Scientist: The target is a HEPN domain-containing protein from Thermoprotei: MIREEALDWLEGALVDLNEAKEAFKRGSYHLAVFLSHQAVEKALKAYIIGFKRVRPPRSHDLLELLHVAGLELEVSDVELLTELSPYYVIARYPNAGLRKPWREIAEGTARRFLSIAEKVVHLVKQMFNHSS

The starting nanobody, numbered sequentially along its chain, is: QVQLQESGGGLVQAGESLRLSCAASGGTSSITVMGWFRQAPGKEREFVASILVKSGRSYAMDFVKGRFTISRDNSKNTLYLQMNSLKPEDTAVYYCAAAVGRYYPLRPDGYDYWGQGTQVTVSS

Structure prediction before any mutation:
Amino acid sequence: MIREEALDWLEGALVDLNEAKEAFKRGSYHLAVFLSHQAVEKALKAYIIGFKRVRPPRSHDLLELLHVAGLELEVSDVELLTELSPYYVIARYPNAGLRKPWREIAEGTARRFLSIAEKVVHLVKQMFNHSS
Amino acid sequence: QVQLQESGGGLVQAGESLRLSCAASGGTSSITVMGWFRQAPGKEREFVASILVKSGRSYAMDFVKGRFTISRDNSKNTLYLQMNSLKPEDTAVYYCAAAVGRYYPLRPDGYDYWGQGTQVTVSS
Repeated sequence: MIREEALDWLEGALVDLNEAKEAFKRGSYHLAVFLSHQAVEKALKAYIIGFKRVRPPRSHDLLELLHVAGLELEVSDVELLTELSPYYVIARYPNAGLRKPWREIAEGTARRFLSIAEKVVHLVKQMFNHSS
Repeated sequence: QVQLQESGGGLVQAGESLRLSCAASGGTSSITVMGWFRQAPGKEREFVASILVKSGRSYAMDFVKGRFTISRDNSKNTLYLQMNSLKPEDTAVYYCAAAVGRYYPLRPDGYDYWGQGTQVTVSS
């Protein structure tokens, strides 16, 4: 039986994914990428709890979470997740004394990150649907 | 076909270091993941560490984390495993492996090509 905690993480992932899509539509690409990261993190934690039956690492590193989850993906998708992995924080200081303390994110880059987030979240969701 | 050849194994004392090498040849441009596995006598082959060819991002199992470092020299098509603070429990045949396309690094069946292995023996 799938644990309620795992389903709570999955629900959070779906909420974050939907909010990432809305941020992308508004042109808020840094927010869309942050929420894409959060959606993937929550989906992987949901899978670890629900299917591996262990406590997920306290980690924002998507590659570490993917290894613990044991999900098989195309290597090109995994490489994109490694590029997404540093975006677990929202840049809040446009003038914090660094030349570019935040990364300016192009629409195409945000679209690629949103697309991989959608793919991973839906893969995990399908795994829960199959097991029910 | 990709061919993998390990070297650098041997007999060492506990606490010492070894560096394993794995030379890749053949159609190496198709390789997307490389990794190290080990097999102790009477045990199943187990994952040690992997590295993504494009990004260079790596992952190592907790039982070797902080002691073993995986790396790759793209110009020489050579995979390395730096093994520090060796313990008798690290005694095994170490295998180099490579994969094209799919990423499931923890399982041997996720890898398409294998070397013959190199023996590492750690005495107390």

Colleague: All structures and binding effects here are model predictions, so experiments might show something different.

Scientist: What does the binder mutation R57K do?

Colleague: Arg57 forms a salt bridge with target Asp61 and rests against Leu63 and Thr82. Predicted affinity is about unchanged. Lysine keeps only the Thr82 contact, so the bridge seems dispensable here. The starting design stays.

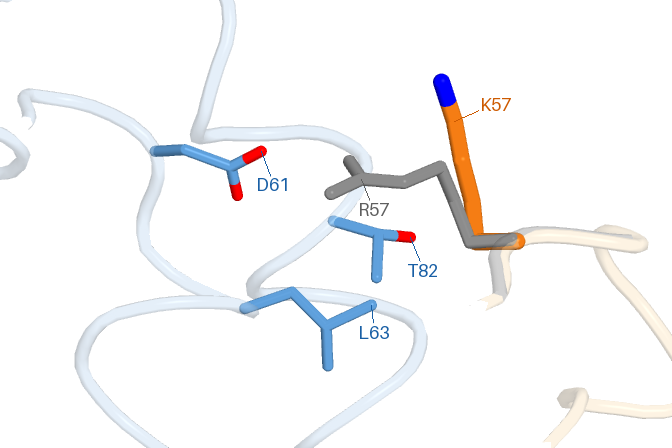
R57K near target Asp61, Leu63 and Thr82, with the old side chain gray, the new one orange and target residues blue. Only one of the repeated predictions is pictured each time, with dashes for its possible hydrogen bonds; the description keeps to bonds found in a majority of the models.

Scientist: What about R102Y with Y104R?

Colleague: Arg102 pairs with target Glu72 and Glu74, while Tyr104 touches target Gly70 and Glu72. The mutant is level by the score and is not kept. Tyr102 lies along target residues 72 to 74, and Arg104 now bridges to Glu72, so one charge may substitute for the other.

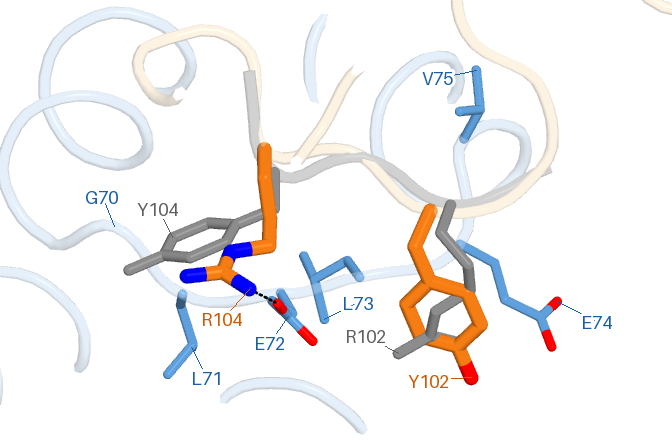
R102Y and Y104R beside target residues Gly70 to Val75.

Scientist: And V33A with Y104K?

Colleague: Val33 touches target Val75, and Tyr104 meets target Gly70 and Glu72. Predicted affinity decreases. Ala33 has no steady partner, Lys104 touches Glu72 without a salt bridge, and binder Tyr103 loses target Leu63 and Leu66. Lost hydrophobic packing probably outweighs new contacts from binder Arg102.

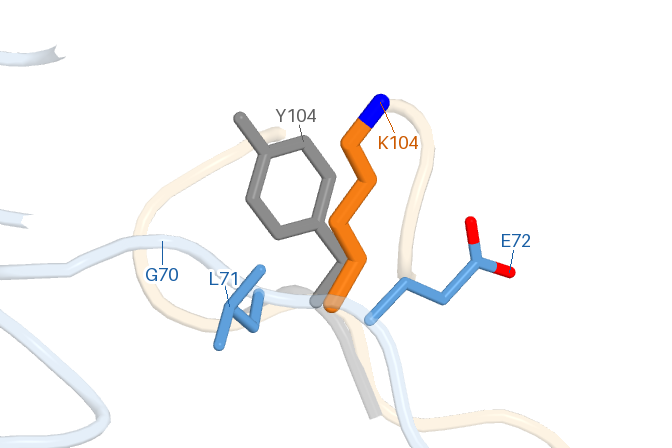
Y104K beside target Gly70, Leu71 and Glu72.

Scientist: How do K54N and G101A fare together?

Colleague: Both positions hydrogen-bond through their backbones, Lys54 to target Glu79 and Gly101 to target Val75. Predicted affinity holds steady, and the starting design remains. Both bonds survive, which may explain the tolerance, though some nearby loop packing is lost.

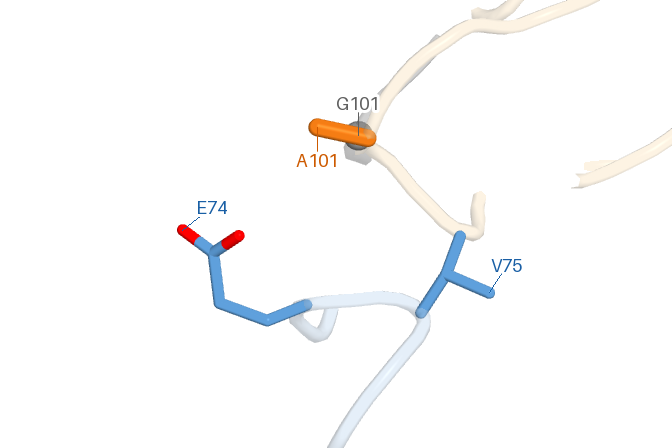
G101A beside target Glu74 and Val75.

Scientist: What happens with L52Y and G101Y?

Colleague: Leu52 sits against target Val78 and Glu79, and Gly101 bonds to target Val75. There is a large predicted loss. The binder cannot be placed reliably; perhaps one or both rings crowd the interface.

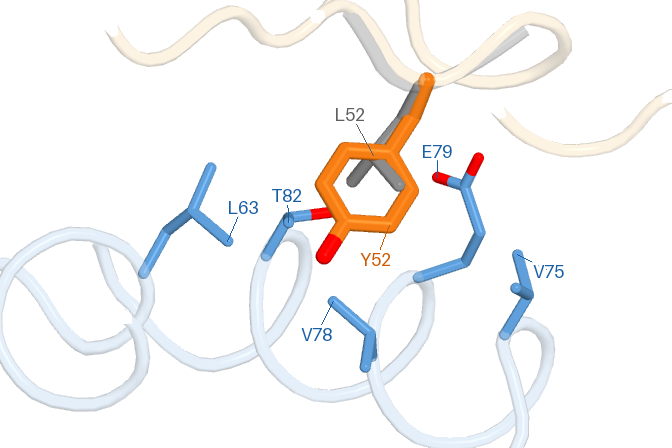
L52Y laid onto the earlier design's pose, near target Val78 and Glu79.

Scientist: And A99R with Y104R?

Colleague: Ala99 has no steady target contact, while Tyr104 touches target Gly70 and Glu72. Predicted affinity is far lower, with no dependable binding arrangement. Since Y104R is tolerated alongside R102Y, suspicion falls on Arg99, which might distort the binder's CDR3 loop.

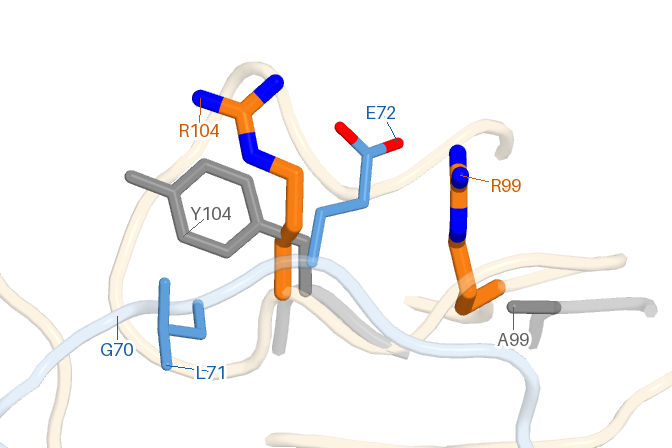
A99R and Y104R, with target Gly70, Leu71 and Glu72.

Scientist: What does V33W do alone?

Colleague: It replaces the CDR1 valine that meets target Val75, and it is expected to hurt. The complex becomes uncertain, but tryptophan is plausibly too bulky for that spot.

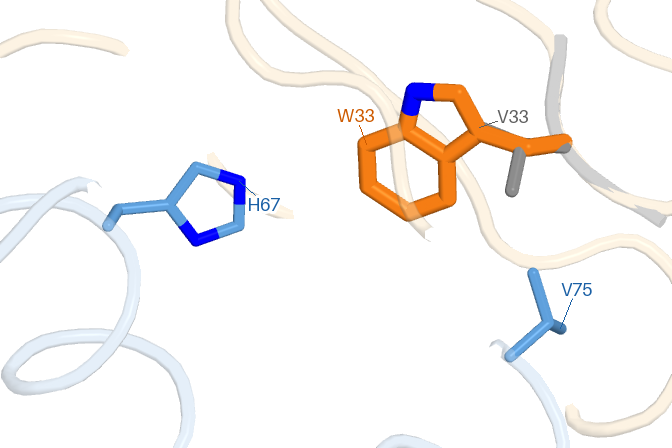
V33W, with target His67 and Val75.

Scientist: How about V33T, K54R, R57K and R102Y?

Colleague: The original residues contact target Val75, Glu79, Asp61 and the Glu72/Glu74 pair, respectively. Predicted affinity decreases sharply, and the geometry is unresolved. Removing salt bridges at two sites while making position 33 polar may be too much together.

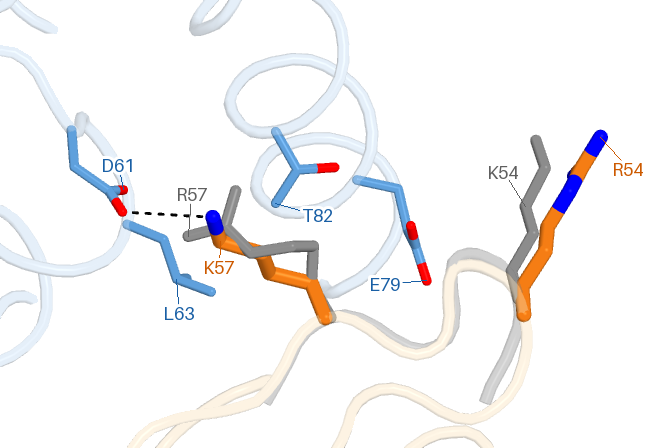
R57K and K54R, with target Asp61, Leu63, Glu79 and Thr82.

Scientist: And L52E, K54N, S55N and Y59L, all in CDR2?

Colleague: Leu52, Lys54 and Ser55 gather around target Glu79, while Tyr59 lies against target Glu64 and His67. This mutant is far inferior by the score. Its contacts cannot be trusted, though a glutamate near Glu79 could be repelled.

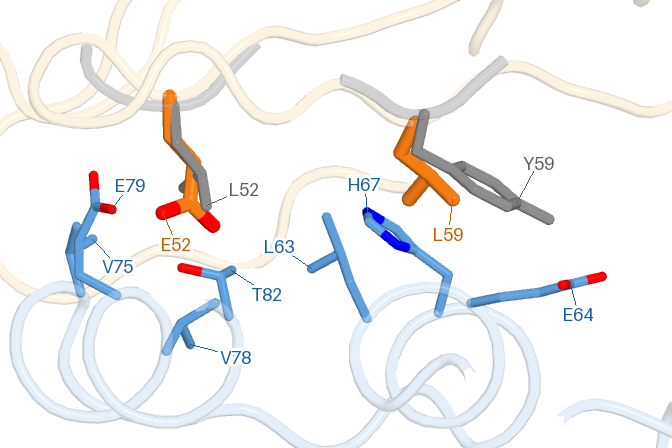
L52E and Y59L laid onto the earlier design's pose, near target Glu64, His67, Val78 and Glu79.

Scientist: What about Y104R with L106N?

Colleague: Tyr104 touches target Gly70 and Glu72, and Leu106 leans on target His67. Predicted affinity increases, making this the best design so far. Arg104 forms a salt bridge with Glu72, and Asn106 hydrogen-bonds to the backbone and side chain of His67. Binder Phe47 also reaches His67, while binder Arg57 loses its bridge. The new polar pairings probably help, though neither mutation is tested alone.

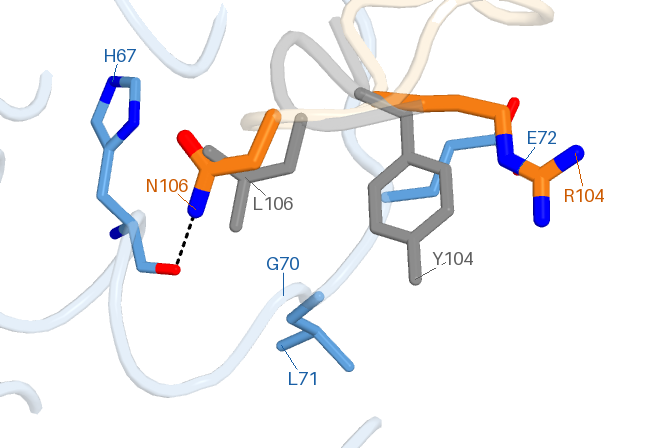
Y104R and L106N beside target His67 and Glu72.

Scientist: From that design, what do S50H, V53I, Y103I and P105A do?

Colleague: Ser50 and Val53 only graze target His67 and Glu79, respectively. Pro105 touches His67, and Tyr103 hydrogen-bonds to it while packing against target Val75 and Val78. Predicted affinity is lower. Ile103 keeps its backbone bond to target Leu73 but loses His67 and Val78. The other mutated positions change little in their contacts, so the missing ring is a likely cause.

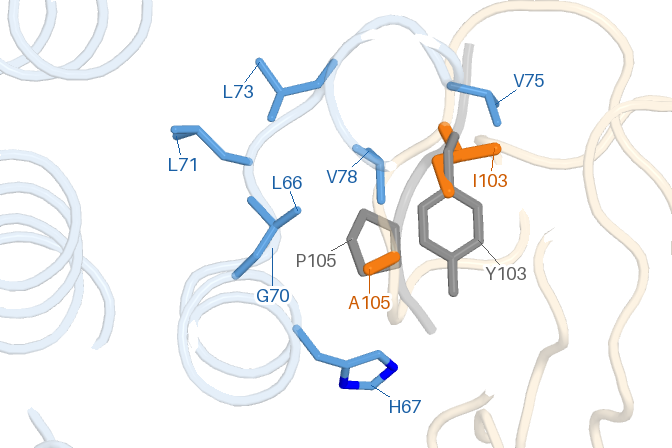
Y103I and P105A, with target His67, Leu73, Val75 and Val78.

Scientist: And R102H with Y103I?

Colleague: Arg102 bridges to target Glu72 and Glu74, and Tyr103 spans target His67, Val75 and Val78. The predicted loss is large, and no reliable complex emerges. Losing the charge may compound losing the ring.

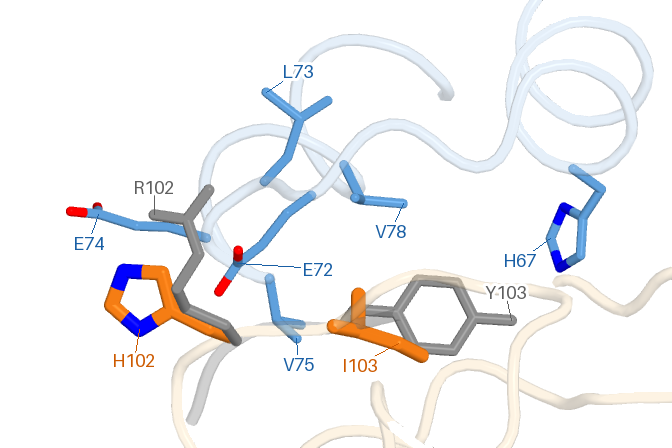
R102H and Y103I, with target His67, Glu72, Glu74 and Val75.

Scientist: What comes of T32N, A99S, G101V and R104S?

Colleague: Thr32 touches target Val75, Ala99 has no steady partner, Gly101 now only brushes target Glu74 and Val75, and Arg104 pairs with target Glu72. The result is a predicted gain, and all four are carried forward. Asn32 keeps Val75, Ser99 stays unengaged, and Val101 restores the backbone bond to Val75. Ser104 hydrogen-bonds to Glu72, which now pairs with binder Arg107, and binder Arg57 regains target Asp61 and Leu63. The loops may settle better, but no single mutation can be credited.

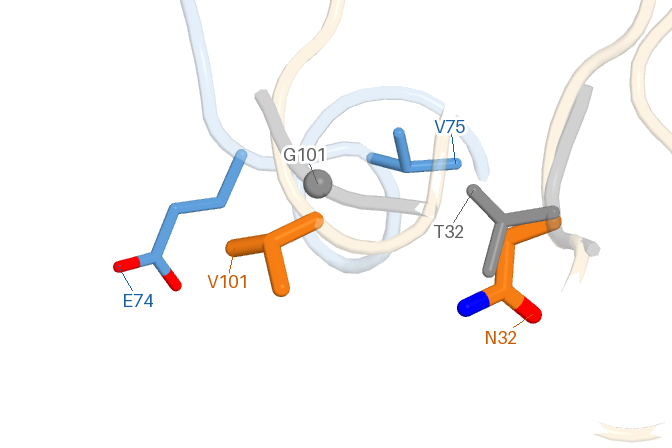
G101V and T32N beside target Glu74 and Val75.

Scientist: What about S50H with R57V?

Colleague: Ser50 skims target His67, while Arg57 contacts target Asp61, Leu63 and Thr82. Predicted affinity is much lower than for the best design so far. Val57 keeps the packing without the bridge, and His50 finds no steady partner. Binder Tyr103 also loses His67, and binder Leu52 loses target Val78, suggesting a disturbance well beyond one salt bridge.

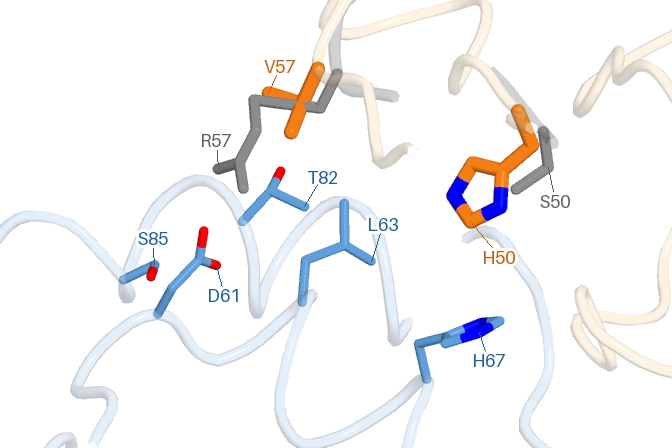
R57V and S50H, with target Asp61, Leu63, His67 and Thr82.

Scientist: And R102S by itself?

Colleague: At this stage Arg102 simply rests against target Glu72. Predicted affinity decreases. Serine adds a hydrogen bond to Glu72, but binder Arg107 loses its bridge there and binder Tyr103 loses target Leu63. Arg102 may support the surrounding loop arrangement.

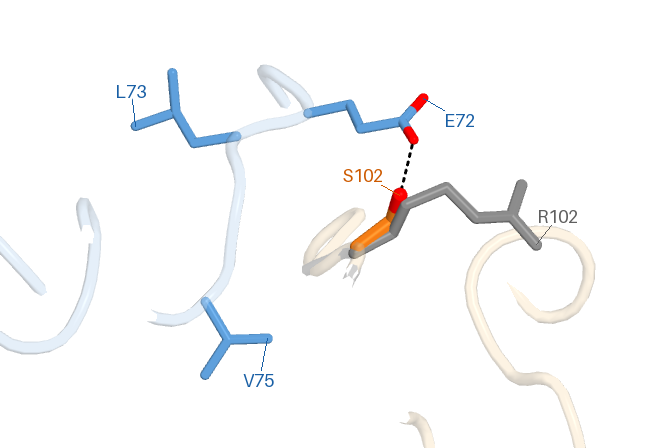
R102S beside target Glu72, Leu73 and Val75.

Scientist: How do L52H, Y59F, Y103A and S104L fare?

Colleague: Leu52 meets target Val78 and Glu79, Tyr59 target Glu64 and His67, and Ser104 target Glu72. Tyr103 nestles among target Leu63, Leu66, His67, Val75 and Val78. The combination is expected to hurt badly, and the binder's placement is uncertain. Alanine would probably leave that hydrophobic patch unfilled, although the other mutations may contribute.

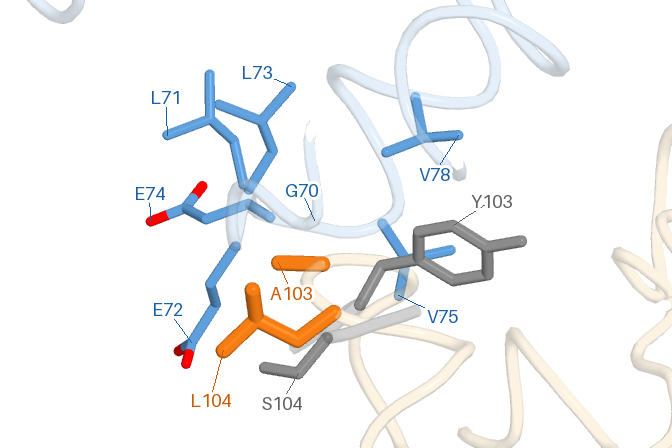
Y103A and S104L laid onto the earlier design's pose, near target Glu72, Val75 and Val78.

Scientist: What does V53K do?

Colleague: Val53 makes only glancing contact with target Glu79. Predicted affinity is higher, so this becomes the best design so far. Lys53 itself still hardly reaches Glu79, but binder Lys54 gains a salt bridge to target Glu83, and binder Val101 and Pro105 pick up target Glu74 and Leu71. The effect looks indirect, perhaps through extra positive charge near an acidic surface.

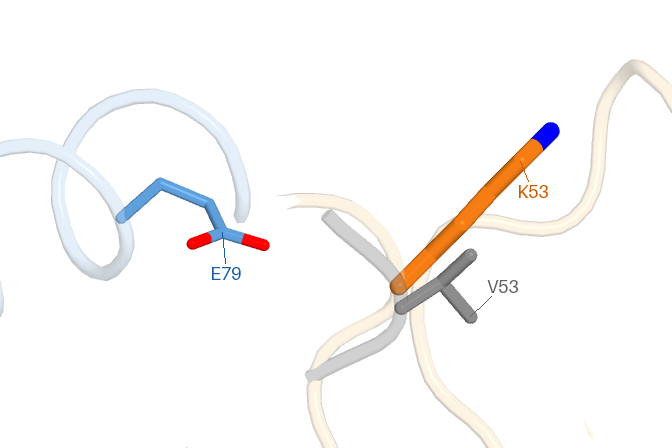
V53K near target Glu79.

Scientist: And K54R with V101N?

Colleague: Lys54 engages target Glu79 and Glu83, while Val101 touches target Glu74 and bonds to Val75. Predicted affinity stays about the same, so neither is kept. Arg54 reproduces lysine's contacts and Asn101 retains the backbone bond, which probably matters more than the lost Glu74 packing.

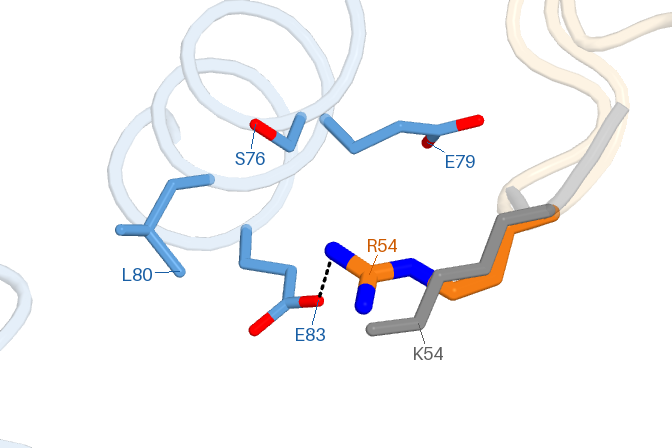
K54R beside target Glu79 and Glu83.

Scientist: Which design is best overall?

Colleague: The one carrying T32N, V53K, A99S, G101V, Y104S and L106N. Its predicted affinity is far higher than the starting design's, and its interface is modelled with confidence. Its sequence is: QVQLQESGGGLVQAGESLRLSCAASGGTSSINVMGWFRQAPGKEREFVASILKKSGRSYAMDFVKGRFTISRDNSKNTLYLQMNSLKPEDTAVYYCAASVVRYSPNRPDGYDYWGQGTQVTVSS

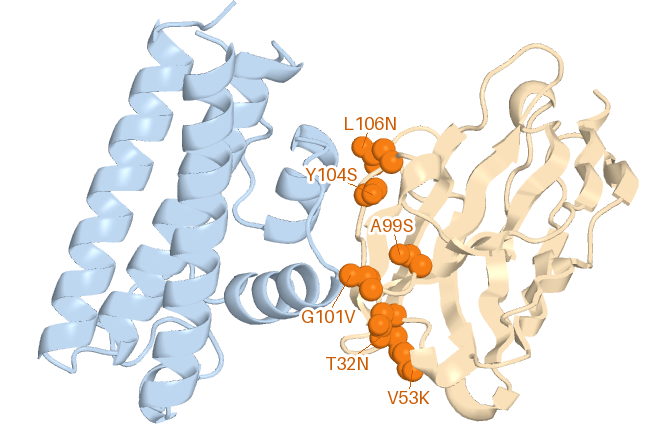
The final complex, with the target pale blue, the binder pale orange and side chains that differ from the start as orange spheres.

Scientist: What does this target want from a binder?

Colleague: The predictions favor a hydrophobic center with polar and basic surroundings. Binder Tyr103 covers the target patch of Leu63, Leu66, Val75 and Val78 and hydrogen-bonds to His67, supported by the binder's medium-sized Val33 and Leu52. Target His67 also draws in binder Phe47, Tyr59, Pro105 and a hydrogen-bonding Asn106.

Around the target's acidic residues, the predictions favor positive side chains at binder positions 53, 54, 57, 102 and 107, with serines at 55 and 104 for hydrogen bonds, although not every salt bridge is needed. Position 101 works mainly through its backbone and accepts small or medium residues.

They argue against tryptophan at 33 and serine at 102. With less certainty, because those mutations come in combinations, they also disfavor removing the ring at 103, shrinking Val33, replacing Leu52 with an acidic or aromatic residue, and adding large side chains at 50, 99 or 101.